Engineer: The target is a putative transposase from Burkholderia, possibly a single domain of it.

Target sequence: MVSHVREHFGELDRLLQSTRGIGQVSSACLIAQLPELGKLNRRQIAALVGVAPVACDSGSRQGRRRVQRGRFEIRRVLYMATLTATRHNPAIEAFYQRLKAAGKLSKVALVACMRKLLTMLNAMVKSNTPWDDSLHLA

Starting binder: ESIKEILEKLEELFKEMEKKGFNSPLFLIFKEIYKRMKSAYEKGEYTGKKAREFQRDHMLMLLEMLKMMLNQ

Modelled complex:
Amino acid sequence: MVSHVREHFGELDRLLQSTRGIGQVSSACLIAQLPELGKLNRRQIAALVGVAPVACDSGSRQGRRRVQRGRFEIRRVLYMATLTATRHNPAIEAFYQRLKAAGKLSKVALVACMRKLLTMLNAMVKSNTPWDDSLHLA
Amino acid sequence: ESIKEILEKLEELFKEMEKKGFNSPLFLIFKEIYKRMKSAYEKGEYTGKKAREFQRDHMLMLLEMLKMMLNQ
């Protein structure tokens, strides 16, 4: 790891990678492409990334956030990390399976998992507290 | 697609992007991650189905991110 970059990302990188399903690549992407992580509330961060339930800020107005290349890239990263998490993170896997058992379409369940993963990461960074497998109770 | 095949694609893509002058901080971070992943693979450190699956997923993620950078 380049030492200059590691000093800047090291603490946050380790925190994010404490999450099962988050590896070196997804952590680096989140740090570089989502600097707002840990700085917004859960509704704000989900809306920024575009995974909020029911997008109320759509229609003819641009909303606060035009479709930016950065938001597309972040959603792509979160999507891929979430797919990995549904197989490697017990909390995300359980949540996904519960939604599927409740009859949700796979796409709907996956977007919900993306939101869950994002908001948990946001809370972790805000509190500077490593991943806790019991977070599904909160 | 095997981890070896993905690593070969990554090597080719990094060579192409370096030739085109890519040197952003994120690109350089990706390059270091790639080197670590390749070294771990060559040392046989990815043992077990779950570990190989996890690393393969992240190698594919890296490949996707590089392709997106190249298309900008």
């Amino acid at each position: 790891m380049v030492s200059h970059v590691r000093e800047h990302f090291g603490e946050l990188d380790r925190l994010l990678q404490s999450t099962r399903g988050i590896g070196q690549v997804s952590s680096a992407c989140l740090i570089a492409q989502l600097p707002e992580l840990g700085k917004l509330n859960r509704r704000q961060i989900a809306a920024l990334v575009g995974v909020a339930p029911v997008a109320c800020d759509s229609g003819s107005r641009q909303g606060r956030r035009r479709v930016q290349r950065g938001r597309f890239e972040i959603r792509r990263v979160l999507y891929m990390a979430t797919l990995t998490a549904t197989r490697h993170n017990p909390a995300i896997e359980a949540f996904y399976q519960r939604l599927k058992a409740a009859g949700k379409l796979s796409k709907v369940a996956l977007v919900a998992c993306m939101r869950k993963l994002l908001t948990m990461l946001n809370a972790m960074v805000k509190s500077n507290t490593p991943w806790d497998d019991s977070l599904h109770l909160a | 697609e095997s981890i070896k095949e993905i690593l070969e694609k990554l090597e080719e893509l990094f060579k192409e992007m370096e030739k085109k002058g890519f040197n952003s901080p994120l690109f350089l971070i990706f390059k270091e991650i790639y080197k670590r992943m390749k070294s771990a693979y060559e040392k046989g450190e990815y043992t077990g189905k779950k570990a190989r699956e996890f690393q393969r997923d992240h190698m594919l993620m890296l490949l996707e991110m590089l392709k997106m950078m190249l298309n900008q």

Analyst: All structures and outcomes here are computed, with effects on binding inferred from modelled complexes rather than measured.

Engineer: What do F30S, R36Y and H58R do to the binder?

Analyst: They bring a large predicted loss. Originally, F30 rests against target C29, R36 hydrogen-bonds to target Q24, and H58 to the target's G23 backbone. The variant cannot be placed reliably, so its contacts are unknown and the starting design remains the template.

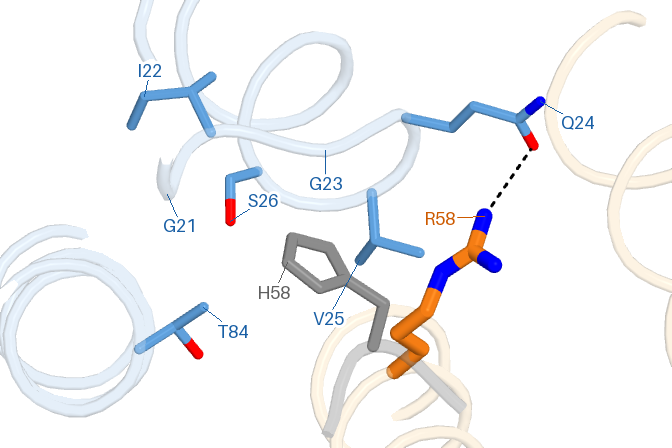
H58R beside target G23 through S26, with the old side chain gray, the new one orange and target residues blue. Dashes in these pictures mark polar contacts in a single prediction; the text follows the consensus of the predictions, so the two can differ.

Engineer: And E53D with E64D?

Analyst: That pair is inferior by the score. D53 loses the glutamate's salt bridge to target R87 and only grazes H88. D64 still pairs with target R76 but leaves M80. The shorter acids may lack reach, and neither is kept.

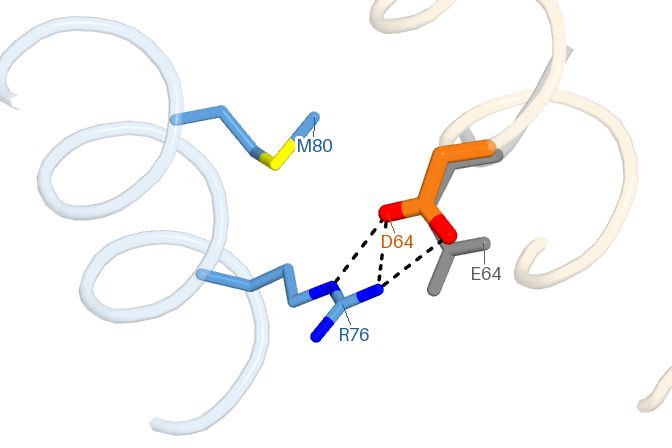
E64D with target R76 and M80.

Engineer: How about I29D and Q72K?

Analyst: Computed binding is essentially unchanged, so the template stays. Position 29 gives up its hydrophobic contact with target F9, while the binder's terminal residue trades a hydrogen bond to target E73 for a salt bridge. The effects may cancel, or both may be small.

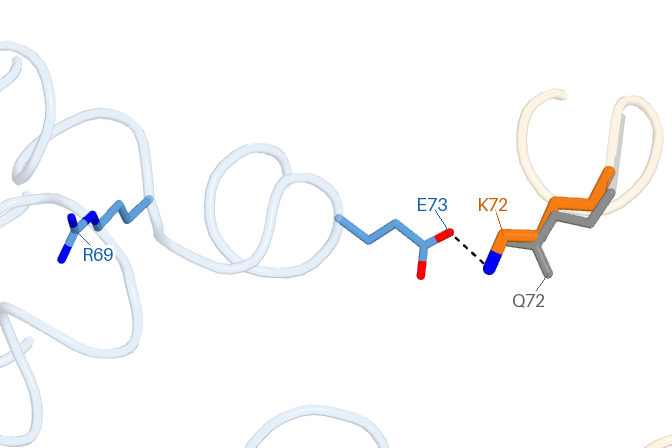
Q72K with target R69 and E73.

Engineer: What comes of H58E, M61F and E64D?

Analyst: Computed binding goes up, and this becomes the template. E58 hydrogen-bonds to the backbone of target Q24, V25 and S26, and to the S26 side chain. These residues begin a helix, where exposed amide groups suit a carboxylate. F61 retains methionine's contacts with target V25, S26, M80 and A81 and adds C29 and V77. D64 holds the bridge to target R76. Positions 58 and 61 plausibly drive the gain, though neither is isolated.

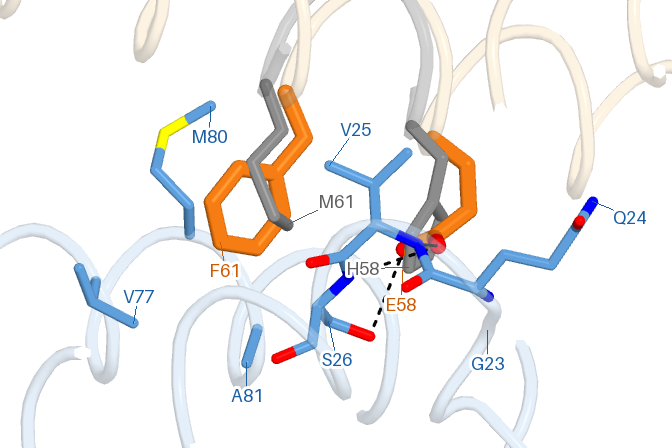
H58E and M61F with target G23 through S26, V77, M80 and A81.

Engineer: What about E1P, F30L and M65Q?

Analyst: They give a predicted gain, and all enter the template. Position 1 stays off the target. F30 and M65 both lay against target C29 and F72; now L30 only brushes V25, A28 and C29, while Q65 keeps C29. Binder Q72 regains its hydrogen bond to target E73, but the contacts don't clearly explain the gain.

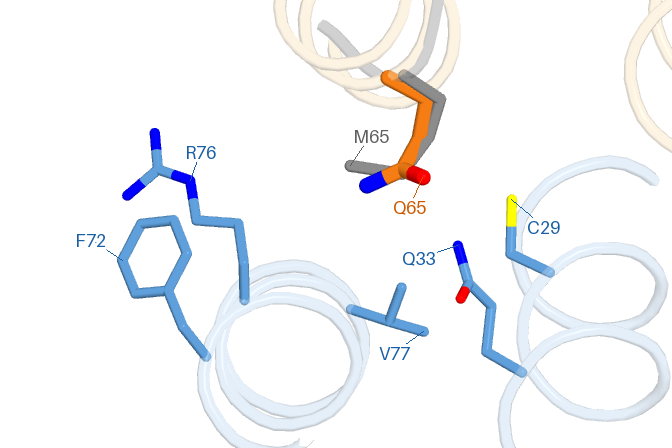
M65Q with target C29, Q33, F72, R76 and V77.

Engineer: Do Y34F, A51S and Q55A matter?

Analyst: The result is level by the score, and none is adopted. These binder positions have no lasting hold on the target before or after, which may be why they tolerate the substitutions.

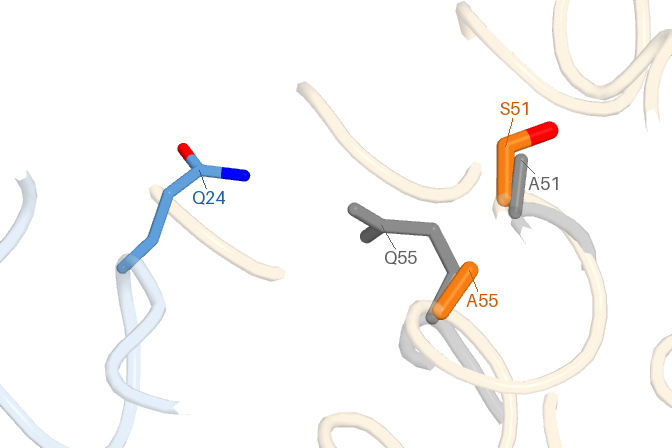
Q55A and A51S with target Q24.

Engineer: What follows from K50Y, E53D and Q55P?

Analyst: This step is computed to be unfavorable and is dropped. Binder positions 50 and 53 lose their faint contact with target H88, and F54 slips off target G21 and G23. P55 doesn't engage the target, but proline lacks the amide hydrogen a helix needs and could distort the binder's third helix.

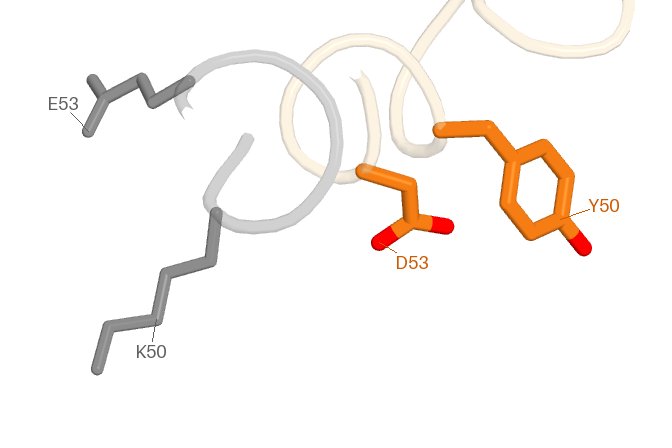
K50Y and E53D with the old binder overlaid on the new pose and no target residue near enough to draw.

Engineer: And E53P with M68F?

Analyst: Computed binding goes down, so the template stands. F68 meets target F72, E73 and R76, just as methionine did. P53 loses a marginal contact with target H88, and binder Q72's hydrogen bond to target E73 disappears. Proline may strain the helix, though the bulkier ring could also contribute.

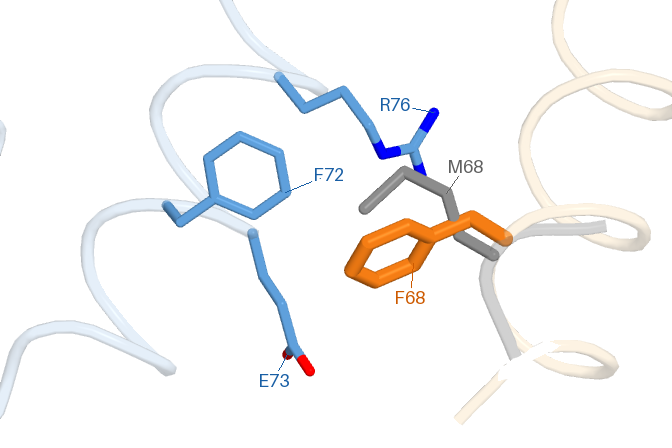
M68F with target F72, E73 and R76.

Engineer: How do D57G, E58K and Q65F fare?

Analyst: They are far inferior by the score, with no dependable binding arrangement, and are discarded. Glycine removes the acid that paired with target R87, lysine reverses the charge facing the target's helix start, and phenylalanine adds bulk beside target C29. Any could be responsible.

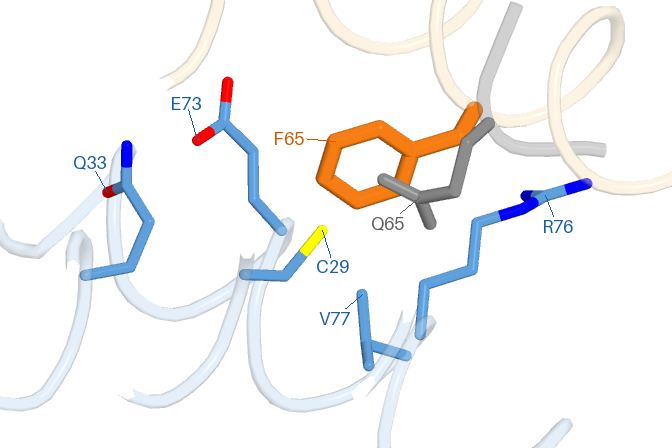
Q65F with target C29, Q33, E73, R76 and V77.

Engineer: What happens with L30A and E58R?

Analyst: Computed binding falls sharply, the binder's position becomes uncertain, and the template is unchanged. L30 touched the target only lightly, so suspicion falls on R58, which cannot accept the backbone hydrogen bonds that glutamate did.

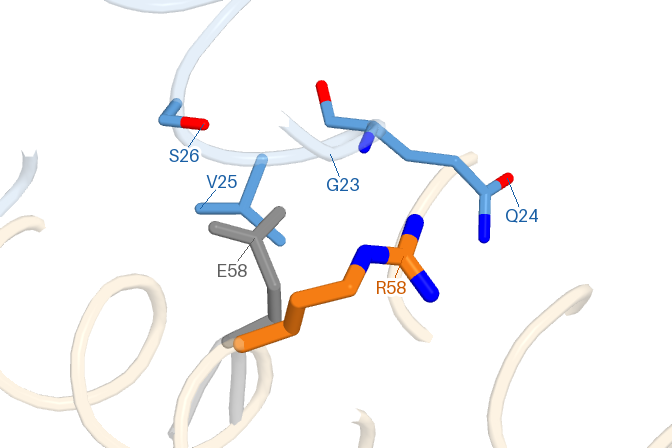
E58R with target G23 through S26, the variant overlaid on the earlier design's pose.

Engineer: And E53R, D57T and E58K?

Analyst: The predicted loss is large, and no trustworthy complex emerges, so none is retained. The binder loses the acids facing target R87 and the helix start, and adds positive charge near both. An electrostatic mismatch is plausible.

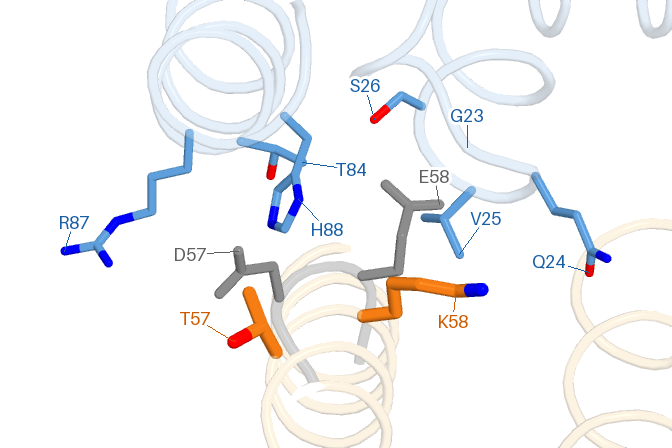
E58K and D57T with target G23 through S26, T84, R87 and H88.

Engineer: What about L30F, E58Y and D64Y?

Analyst: They are computed to be strongly unfavorable, and the template stays. The variant has no settled placement. Tyrosines replace the carboxylates at the target's helix start and R76, suggesting that aromatic bulk cannot stand in for those polar interactions.

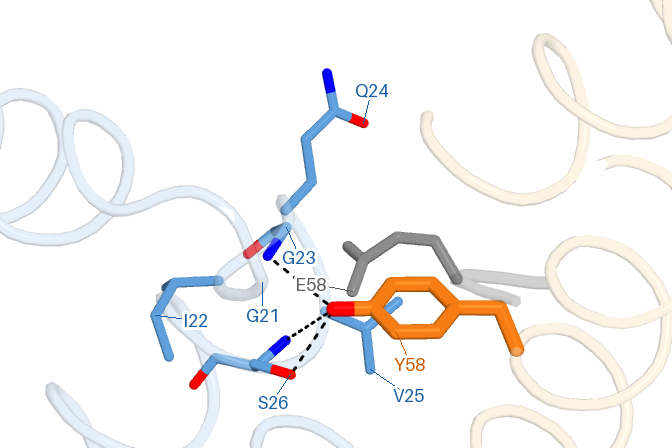
E58Y with target G21 through S26.

Engineer: What do F61I and D64E do?

Analyst: The pair is superior by the score and becomes the template. I61 releases target S26 and C29 but stays against the hydrophobic V25, V77, M80 and A81. The longer E64 lies along target R76 while keeping the salt bridge and the M80 contact. Binder E58 adds a hydrogen bond to the target's G23 backbone, and D57 switches its hydrogen bond from target H88 to T84. The smaller isoleucine may let the helix seat better, but the credit cannot be divided.

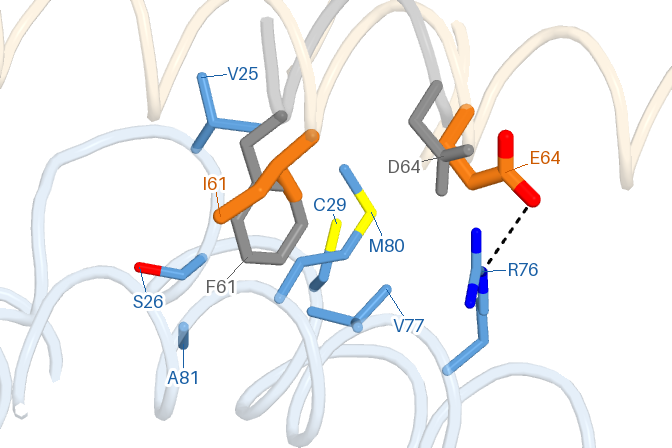
F61I and D64E with target V25, S26, C29, R76, V77, M80 and A81.

Engineer: How about L26R, K50R and I61F?

Analyst: Computed binding drops steeply, so they are left out. R26 keeps target Q33 but loses leucine's hydrophobic contact with A32, while R50 hydrogen-bonds to the target's R87 backbone. F61 regains target S26 and C29, and binder E58 loses its bond to target G23. Phenylalanine featured in an earlier predicted gain, so it is unlikely to explain so large a fall alone.

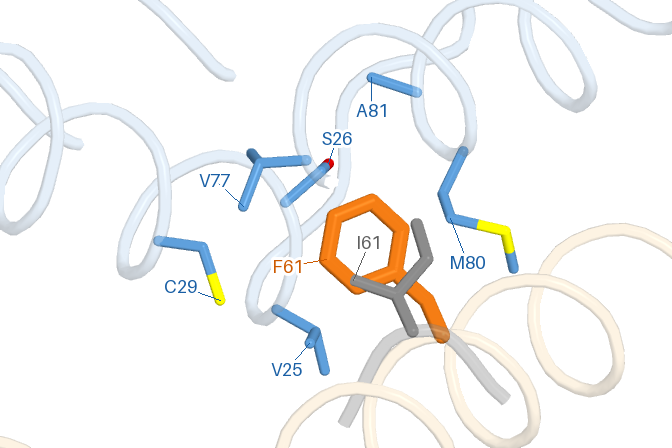
I61F with target V25, S26, C29, V77, M80 and A81.

Engineer: And I61T with E64Y?

Analyst: That is a predicted loss, leaving the template in place. The smaller, polar T61 keeps target V25 and M80 but loses V77 and A81. Y64 gives up the salt bridge and merely skims target R76. Poorer hydrophobic filling and the missing charge could both count.

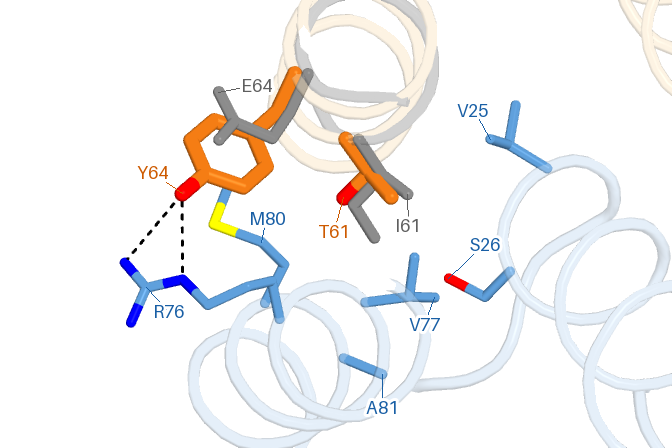
I61T and E64Y with target V25, S26, R76, V77, M80 and A81.

Engineer: What comes of R36Y and M37F?

Analyst: Computed binding holds about steady, and neither is carried forward. Y36 leans on target Q24, which arginine hardly reached, and F37 takes over methionine's contact with target V25. This part of the interface seems to accept rings without rewarding them.

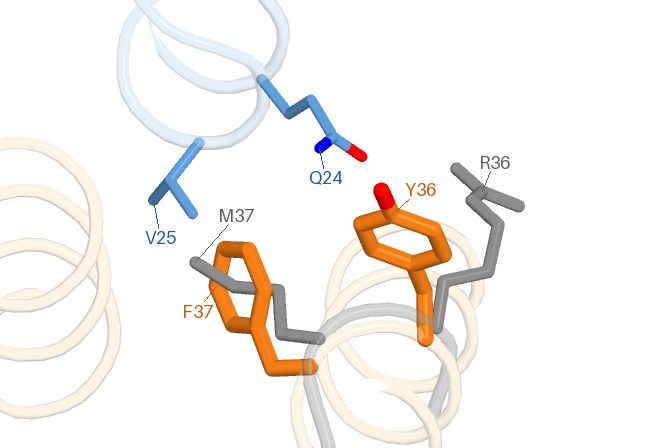
M37F and R36Y with target Q24 and V25.

Engineer: Which design is best overall?

Analyst: The template formed by F61I and D64E, which is far superior to the start by the score and has a confidently modelled interface. Its net substitutions are E1P, F30L, H58E, M61I and M65Q.

Final binder: PSIKEILEKLEELFKEMEKKGFNSPLFLILKEIYKRMKSAYEKGEYTGKKAREFQRDEMLILLEQLKMMLNQ

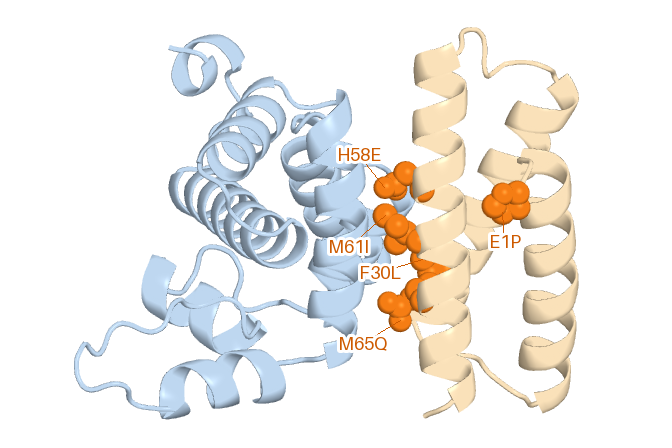
The whole final complex, with the target pale blue, the binder pale orange and side chains that differ from the start as orange spheres.

Engineer: So what does this target want from a binder?

Analyst: The predictions favor a helix carrying hydrophobic side chains and well-placed acids, although every step combined substitutions, so individual roles are inferred. Binder E58 caps the target's helix start at G23 through S26, D57 meets target T84 and R87, and E64 pairs with target R76. Position 61 suits a medium-sized hydrophobic residue such as isoleucine against target V25, V77, M80 and A81.

Around these, binder F54 covers target G21 through G23, T84 and H88; I33, M37 and L62 surround target V25; and L26 rests on target A32. Binder Q65 hydrogen-bonds to target Q33, and M68 lies against target F72, E73 and R76.

The predictions argue against lysine, arginine or tyrosine at binder position 58, removing the acid at 57 or 64, a small polar residue at 61, and proline within the third helix.